The target is a DUF38 domain-containing protein from Caenorhabditis nigoni.

Target sequence: MSFREETELLDFLPFFNPSSLKEIRLNIGRENVGKVFEFSEISKSDQWKNAKILALNTFFMMENLENFKEITMYLENISVDIILKFKKVFLTSASMEKAEISFYNFDEDEQLDEIFGEAVRHVPKTQWFLKILEDSQQILSIEMTFDRFSFSRIERKDVPENAVLSNS

Starting nanobody, numbered sequentially along the chain: QVQLQESGGGLVQPGGSLRLSCAASGLTPGARHMSWYRQAPGKERELVATTNLRRDKTQYADSVKGRFTISRDNAKNTVSLQMNSLKPEDTAVYYCNLLVLEFLSKTDYWGQGTQVTVSS

This is the structural model for those sequences.
């Protein structure tokens, strides 16, 4: 579905059964890329609250997303700034299990080791493993390929032996 | 409609060279990457090399780095893979891939593959 403003979603979303709606896919037209969307009204709907998966084609203010288990963004270009904002949203959500950016261009990949520490590299994958809390059994797993960047939570026992754990 | 046609495979001795070519037709504005993958018998398909269609940026599997070179010819919508210093471990079916971004989807288009056999 394509839209320019939250009000268009409010006109459309009530047609869906909230008990059976599991995934919301929002297409923001290319002319609206870069606009800030807060979802302050749509996030109050039962449809939004009950959905598990959100897919978007733009970056925006990352509020009112805390209910989703999975978020996917489809971006032409990503930057370190976008990655760090997405990391923050992922870590502050109690329910989010996976967050992914599908991208085509990233020109700042050399900066990531400074930010995330020592990587495990097995082309096409580059991986980082960060402690979430000092005594937590959960580890933030960060994975990058030529077209994908993702965050997930894994248990400490599932961290590869050759990985270096860094602080988040 | 997107179509990919590979050519250039064959039988070669260890240490030899081959040049694979992939001609693309029906490209859409959403086309972003062209890549070579390979699949040996009993193994999963793996990335060999990829090139960004809009940037001067390439990536290679560690096992081929320094031996293989991916290049593109924008005038012909063609991507090539120059394979030098070939080893028996490079024996596989090589597939051309086009990666397309369309709104909320990412679509892979595949060629039919071309066999490369490295044998003494």
């Amino acid at each position: 579905m394509s839209f320019r403003e939250e009000t268009e979603l409010l006109d459309f979303l009530p047609f869906f059964n909230p008990s059976s709606l599991k995934e919301i896919r929002l297409n923001i037209g290319r002319e609206n890329v870069g606009k800030v969307f807060e979802f302050s009204e749509i996030s109050k709907s039962d449809q939004w609250k009950n959905a598990k998966i959100l897919a978007l084609n733009t970056f925006f203010m990352m509020e009112n997303l805390e209910n989703f288990k999975e978020i996917t963004m489809y971006l032409e270009n990503i930057s370190v700034d976008i990655i760090l904002k997405f990391k923050k949203v992922f870590l502050t959500s109690a329910s989010m299990e996976k967050a992914e950016i599908s991208f085509y261009n990233f020109d700042e990949d050399e900066q990531l080791d400074e930010i995330f520490g020592e990587a495990v590299r097995h082309v096409p994958k580059t991986q980082w493993f960060l402690k979430i809390l000092e005594d937590s059994q959960q580890i933030l797993s960060i994975e990058m390929t030529f077209d994908r960047f993702s965050f997930s939570r894994i248990e400490r026992k599932d961290v590869p032996e050759n990985a270096v754990l860094s602080n988040s | 409609q997107v179509q990919l046609q590979e050519s250039g495979g064959g039988l070669v001795q260890p240490g030899g060279s081959l040049r694979l070519s992939c001609a693309a037709s029906g490209l859409t504005p959403g086309a972003r990457h062209m890549s070579w993958y390979r699949q040996a018998p009993g193994k999963e398909r793996e990335l060999v090399a990829t090139t960004n269609l809009r940037r001067d940026k390439t990536q290679y599997a560690d096992s081929v780095k320094g031996r293989f070179t991916i290049s593109r010819d924008n005038a012909k919508n063609t991507v090539s893979l120059q394979m030098n210093s070939l080893k028996p471990e490079d024996t596989a079916v090589y597939y051309c891939n086009l990666l397309v971004l369309e709104f909320l989807s990412k679509t892979d288009y595949w060629g039919q593959g071309t066999q490369v056999t490295v044998s003494s």

All structures and binding changes described here are computational predictions, not experimental observations.

Design 1 changes L to Y at position 99 and L to F at position 101, both in the binder's CDR3. L99 packs against target F146 and D147, and L101 against target Y74. With these changes applied, predicted binding falls sharply relative to the starting design, which remains the incumbent. No reliable pose emerges. The rings may be too bulky, although either could be responsible.

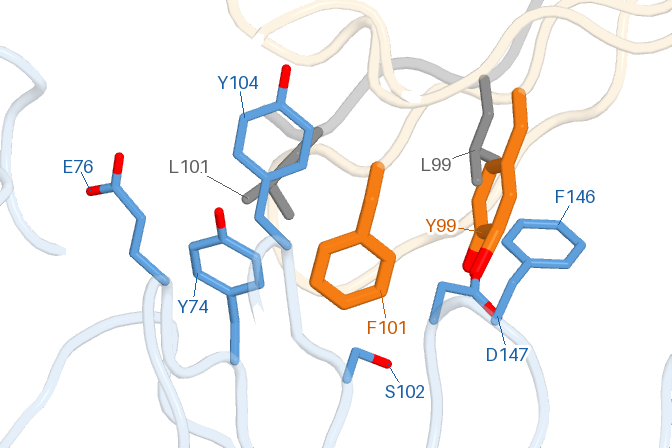
L to Y at 99 and L to F at 101 near target Y74, F146 and D147, with old side chains gray, new ones orange and target residues blue. Dashes in these pictures mark polar contacts in a single prediction; a bond that most other predictions lack is treated as absent in the text.

Design 2 changes L to P at position 99, again replacing the contact with target F146 and D147. It roughly matches the incumbent in the prediction and is not retained. P99 only grazes D147, which binder H33 now contacts, and binder R55 and K106 lose hydrogen bonds. The full leucine contact therefore seems dispensable.

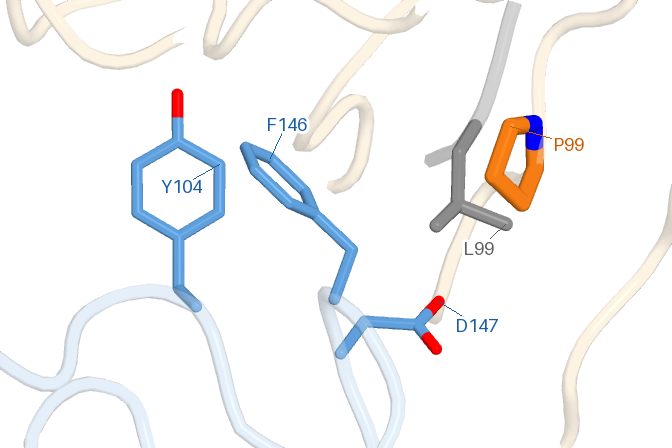
L to P at 99, with target Y104, F146 and D147.

Design 3 changes L to G at position 104 in CDR3. This leucine nestles among target R25, L26, N27, L56, N57 and Y74, and its backbone hydrogen-bonds to R25. Computed binding is far down, and the complex cannot be modelled with confidence. Glycine presumably empties the pocket and loosens the loop, suggesting that L104 is an anchor.

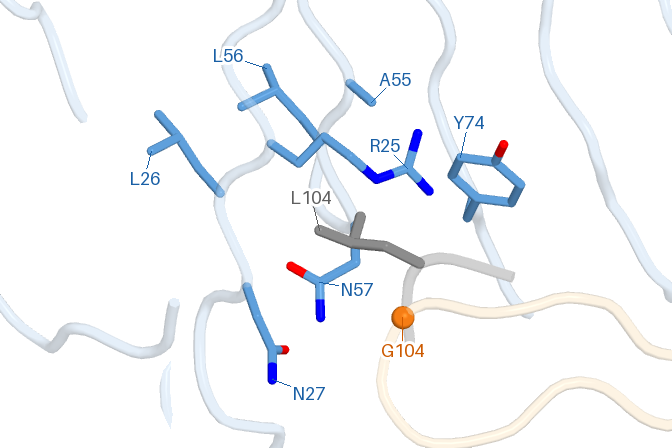
L to G at 104, laid onto the earlier pose, with target R25, L26, N27, L56 and Y74.

Design 4 changes R to D at position 55 in CDR2 and L to A at position 104. R55 contacts target N77 and N105 and forms a salt bridge with D107, while L104 fills the pocket beside target Y74. Binding is predicted to be greatly reduced, and no dependable pose is found. Aspartate could repel D107 and alanine could underfill the pocket, but their effects cannot be separated.

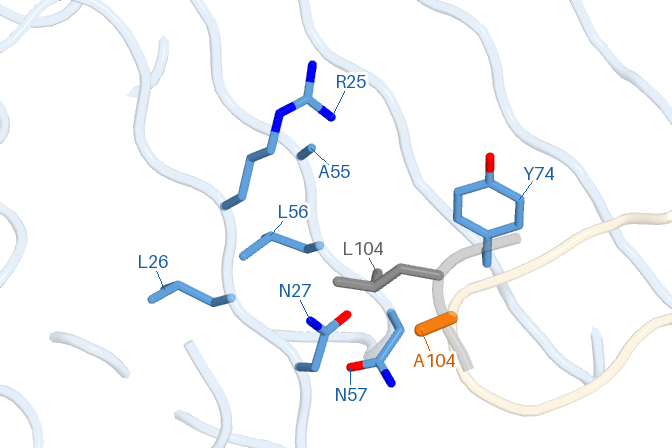
L to A at 104, with target R25, L26, N27, L56 and Y74.

Design 5 changes H to W at position 33 in CDR1, where histidine lies against target Y104 and F146. It outperforms the incumbent in the prediction and replaces it. W33 packs against F146, and binder L101 gains a contact with target F103, while binder N52, R55 and L99 each lose an interaction. The broader indole may cover this aromatic patch better, though the contacts alone do not explain the gain.

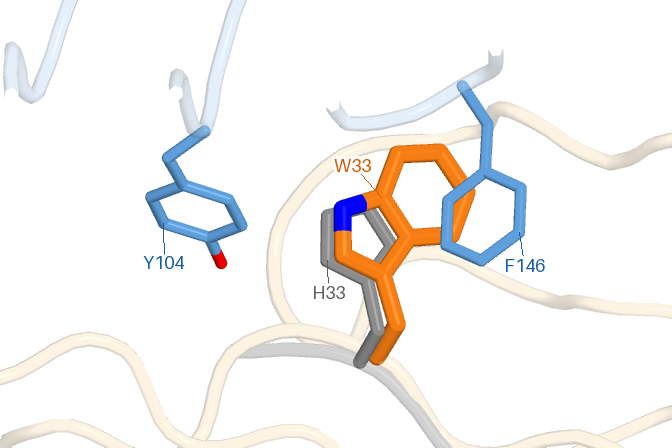
H to W at 33, with target Y104 and F146.

Design 6 changes W to G at position 33 and N to H at position 52 in CDR2. W33 rests on target F146, and N52 packs against and hydrogen-bonds to target Y104. Modelled binding drops steeply, leaving no trustworthy pose. Removal of the indole is a plausible cause, but the histidine may contribute.

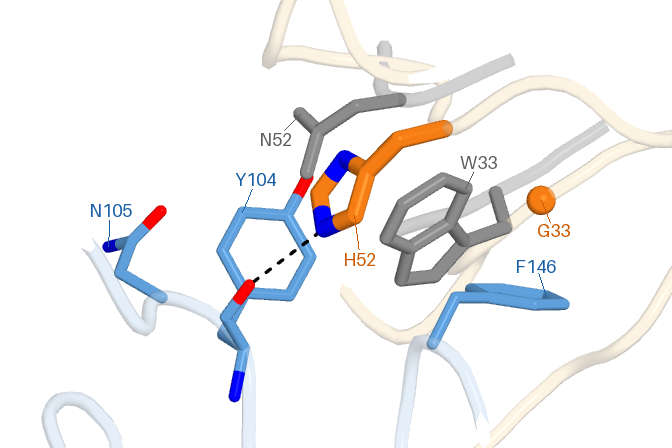
W to G at 33 and N to H at 52, with target Y104, N105 and F146.

Design 7 changes W to L at position 33, replacing the ring that meets target F146. With leucine in place, binding is expected to be much weaker, and the binder has no convincing placement. Hydrophobicity alone appears insufficient here, perhaps because a branched chain lacks the flat face of histidine or tryptophan.

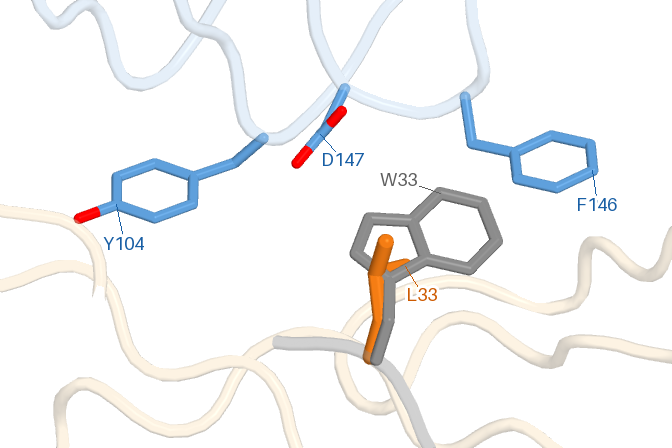
W to L at 33, with target Y104, F146 and D147.

Design 8 changes R to F at position 55. In the incumbent, this arginine packs against target N105 and pairs with D107. The design surpasses the incumbent in predicted binding and is carried forward. F55 lies against target Y104 and N105, while binder L101 loses its contact with target F103. Aromatic packing on this target loop apparently outweighs the lost salt bridge.

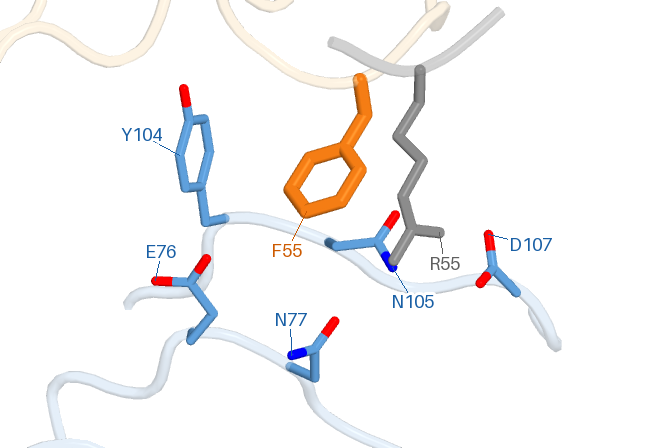
R to F at 55, with target Y104, N105 and D107.

Design 9 changes N to S at position 52 and L to I at position 101. N52 packs against target Y104 and hydrogen-bonds to its backbone, and L101 contacts target Y74. Computed binding is up, and both changes enter the incumbent. S52 hardly reaches Y104, but binder R32 gains a backbone hydrogen bond to it and W33 now packs against it. I101 keeps the Y74 contact, and binder K106 no longer sits near the like charge of target R148. Serine may let CDR1 settle closer, although neither change is tested alone.

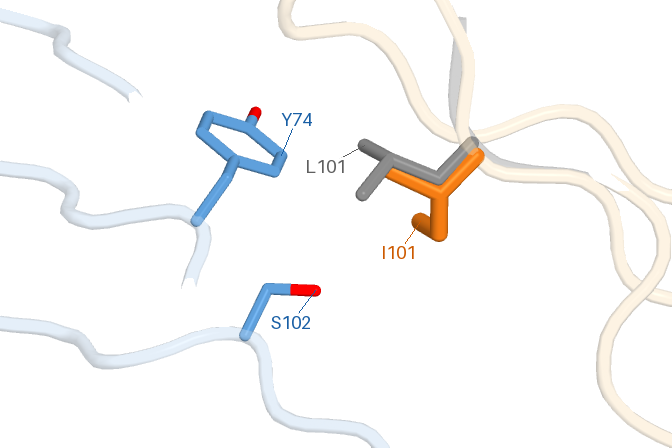
L to I at 101, with target Y74 and S102.

Design 10 changes W to I at position 33 and K to H at position 106 in CDR3. W33 now spans target Y104 and F146, and K106 forms a salt bridge with target D147. Together the changes severely reduce predicted binding, and no credible pose remains. Isoleucine probably shares leucine's shortcoming, and a mostly neutral histidine would weaken the charge pair, but their shares are unknown.

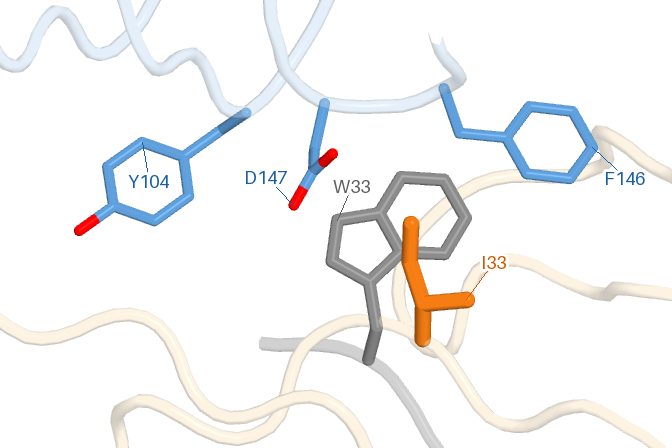
W to I at 33, with target Y104, F146 and D147.

Design 11 changes L to F at position 99, where leucine now contacts target D147. It falls far short of the incumbent in the model, which cannot place it confidently. Because this change stands alone, it suggests that the site has little room for an aromatic ring, consistent with the tyrosine in design 1.

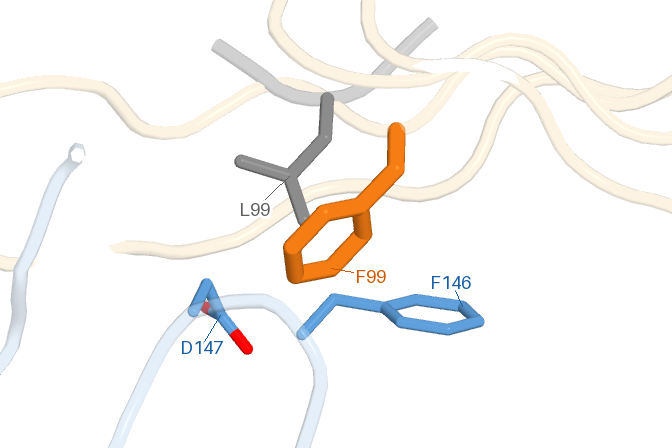
L to F at 99, with target F146 and D147.

Design 12 changes T to I at position 50 in CDR2 and L to N at position 104. T50 touches target F146. L104 occupies its pocket, now including target A55, with backbone hydrogen bonds to target R25 and Y74. Predicted binding is sharply down, with no well-defined pose. Burying a polar amide in place of leucine is probably costly, though isoleucine could also crowd F146.

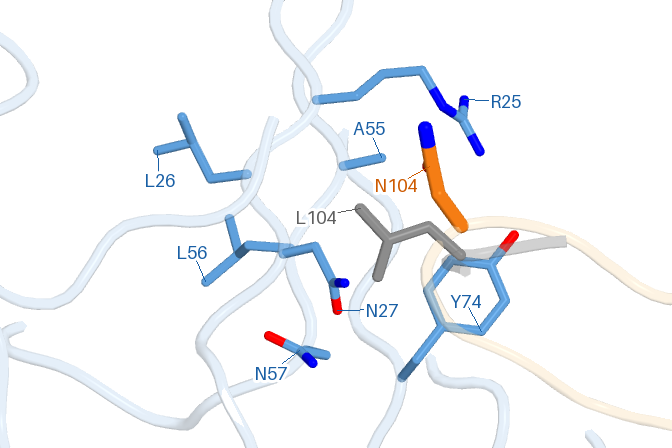
L to N at 104, laid onto the earlier pose, with target R25, L26, A55, L56 and Y74.

Design 13 changes S to H at position 52 and L to G at position 99. S52 brushes target Y104, and L99 packs against target D147. With both applied, binding is predicted to be much reduced. H52 and W33 hydrogen-bond to the Y104 backbone, and binder K57 and I101 gain contacts, but G99 has no stable partner. Binder R32 and R54 lose their backbone hydrogen bonds to Y104, and R54 loses its salt bridge with target E76. Histidine may displace these arginines, or glycine may destabilize CDR3.

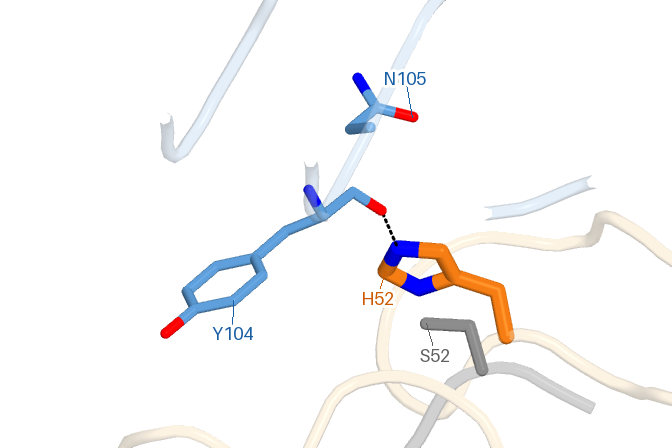
S to H at 52, with target Y104 and N105.

Design 14 changes A to V at position 31 in CDR1, where alanine makes only marginal contact with target Y104. It underperforms the incumbent in the prediction, though less drastically than design 13. V31 remains peripheral, and binder F55 gains a contact with target E76. These contacts do not account for the decline.

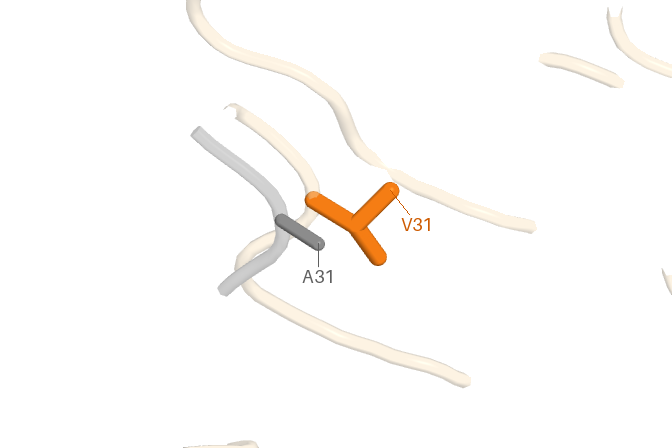
A to V at 31, with no target residue close enough to be drawn.

Design 15 changes W to F at position 33, replacing the indole against target Y104 and F146. Modelled binding is far down, and no reliable pose is obtained. Aromaticity alone thus seems inadequate. Tryptophan and the original histidine both carry a ring NH, which may matter, although the incumbent shows no hydrogen bond from W33 to the target.

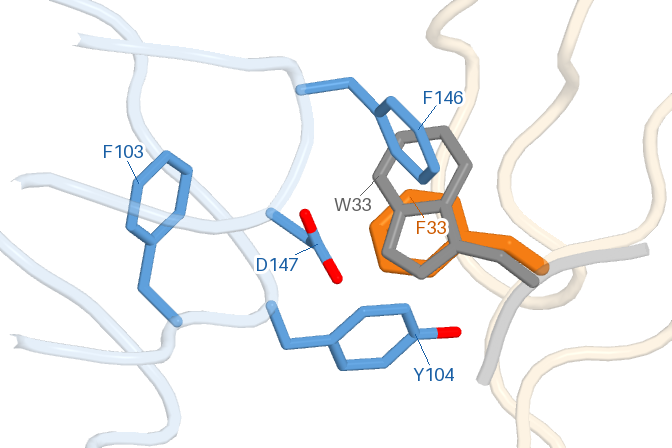
W to F at 33, with target F103, Y104, F146 and D147.

The best overall is design 9, predicted to bind far better than the start and with a confidently modelled interface. It carries H to W at position 33, N to S at 52, R to F at 55 and L to I at 101.

Final sequence: QVQLQESGGGLVQPGGSLRLSCAASGLTPGARWMSWYRQAPGKERELVATTSLRFDKTQYADSVKGRFTISRDNAKNTVSLQMNSLKPEDTAVYYCNLLVIEFLSKTDYWGQGTQVTVSS

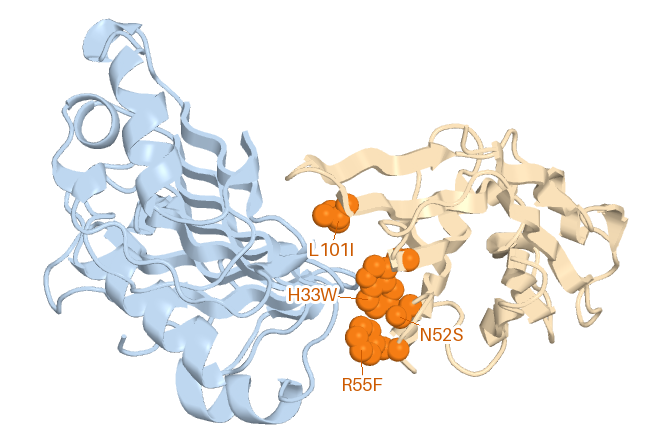
The final complex, with the target pale blue, the binder pale orange and side chains that differ from the start as orange spheres.

Against this target, the predictions favor a binder that covers two aromatic residues and fills one pocket. Target Y104 and F146 are best met by tryptophan at binder position 33, with phenylalanine at 55 against Y104 and N105, and with L47 and T50 flanking F146. The pocket between target R25 and Y74 favors leucine at binder position 104. Serine at 52 and isoleucine at 101 are favored as a pair. Around this core, binder R54, K57 and K106 pair with target E76, D107 and D147, respectively, although none is tested by a single change.

The predictions argue against leucine or phenylalanine at binder position 33, phenylalanine at 99, glycine at 104 and, less strongly, valine at 31. Leucine or proline appears acceptable at 99. Glycine or isoleucine at 33, histidine at 52, and alanine or asparagine at 104 are also suspect, but are seen only alongside other changes.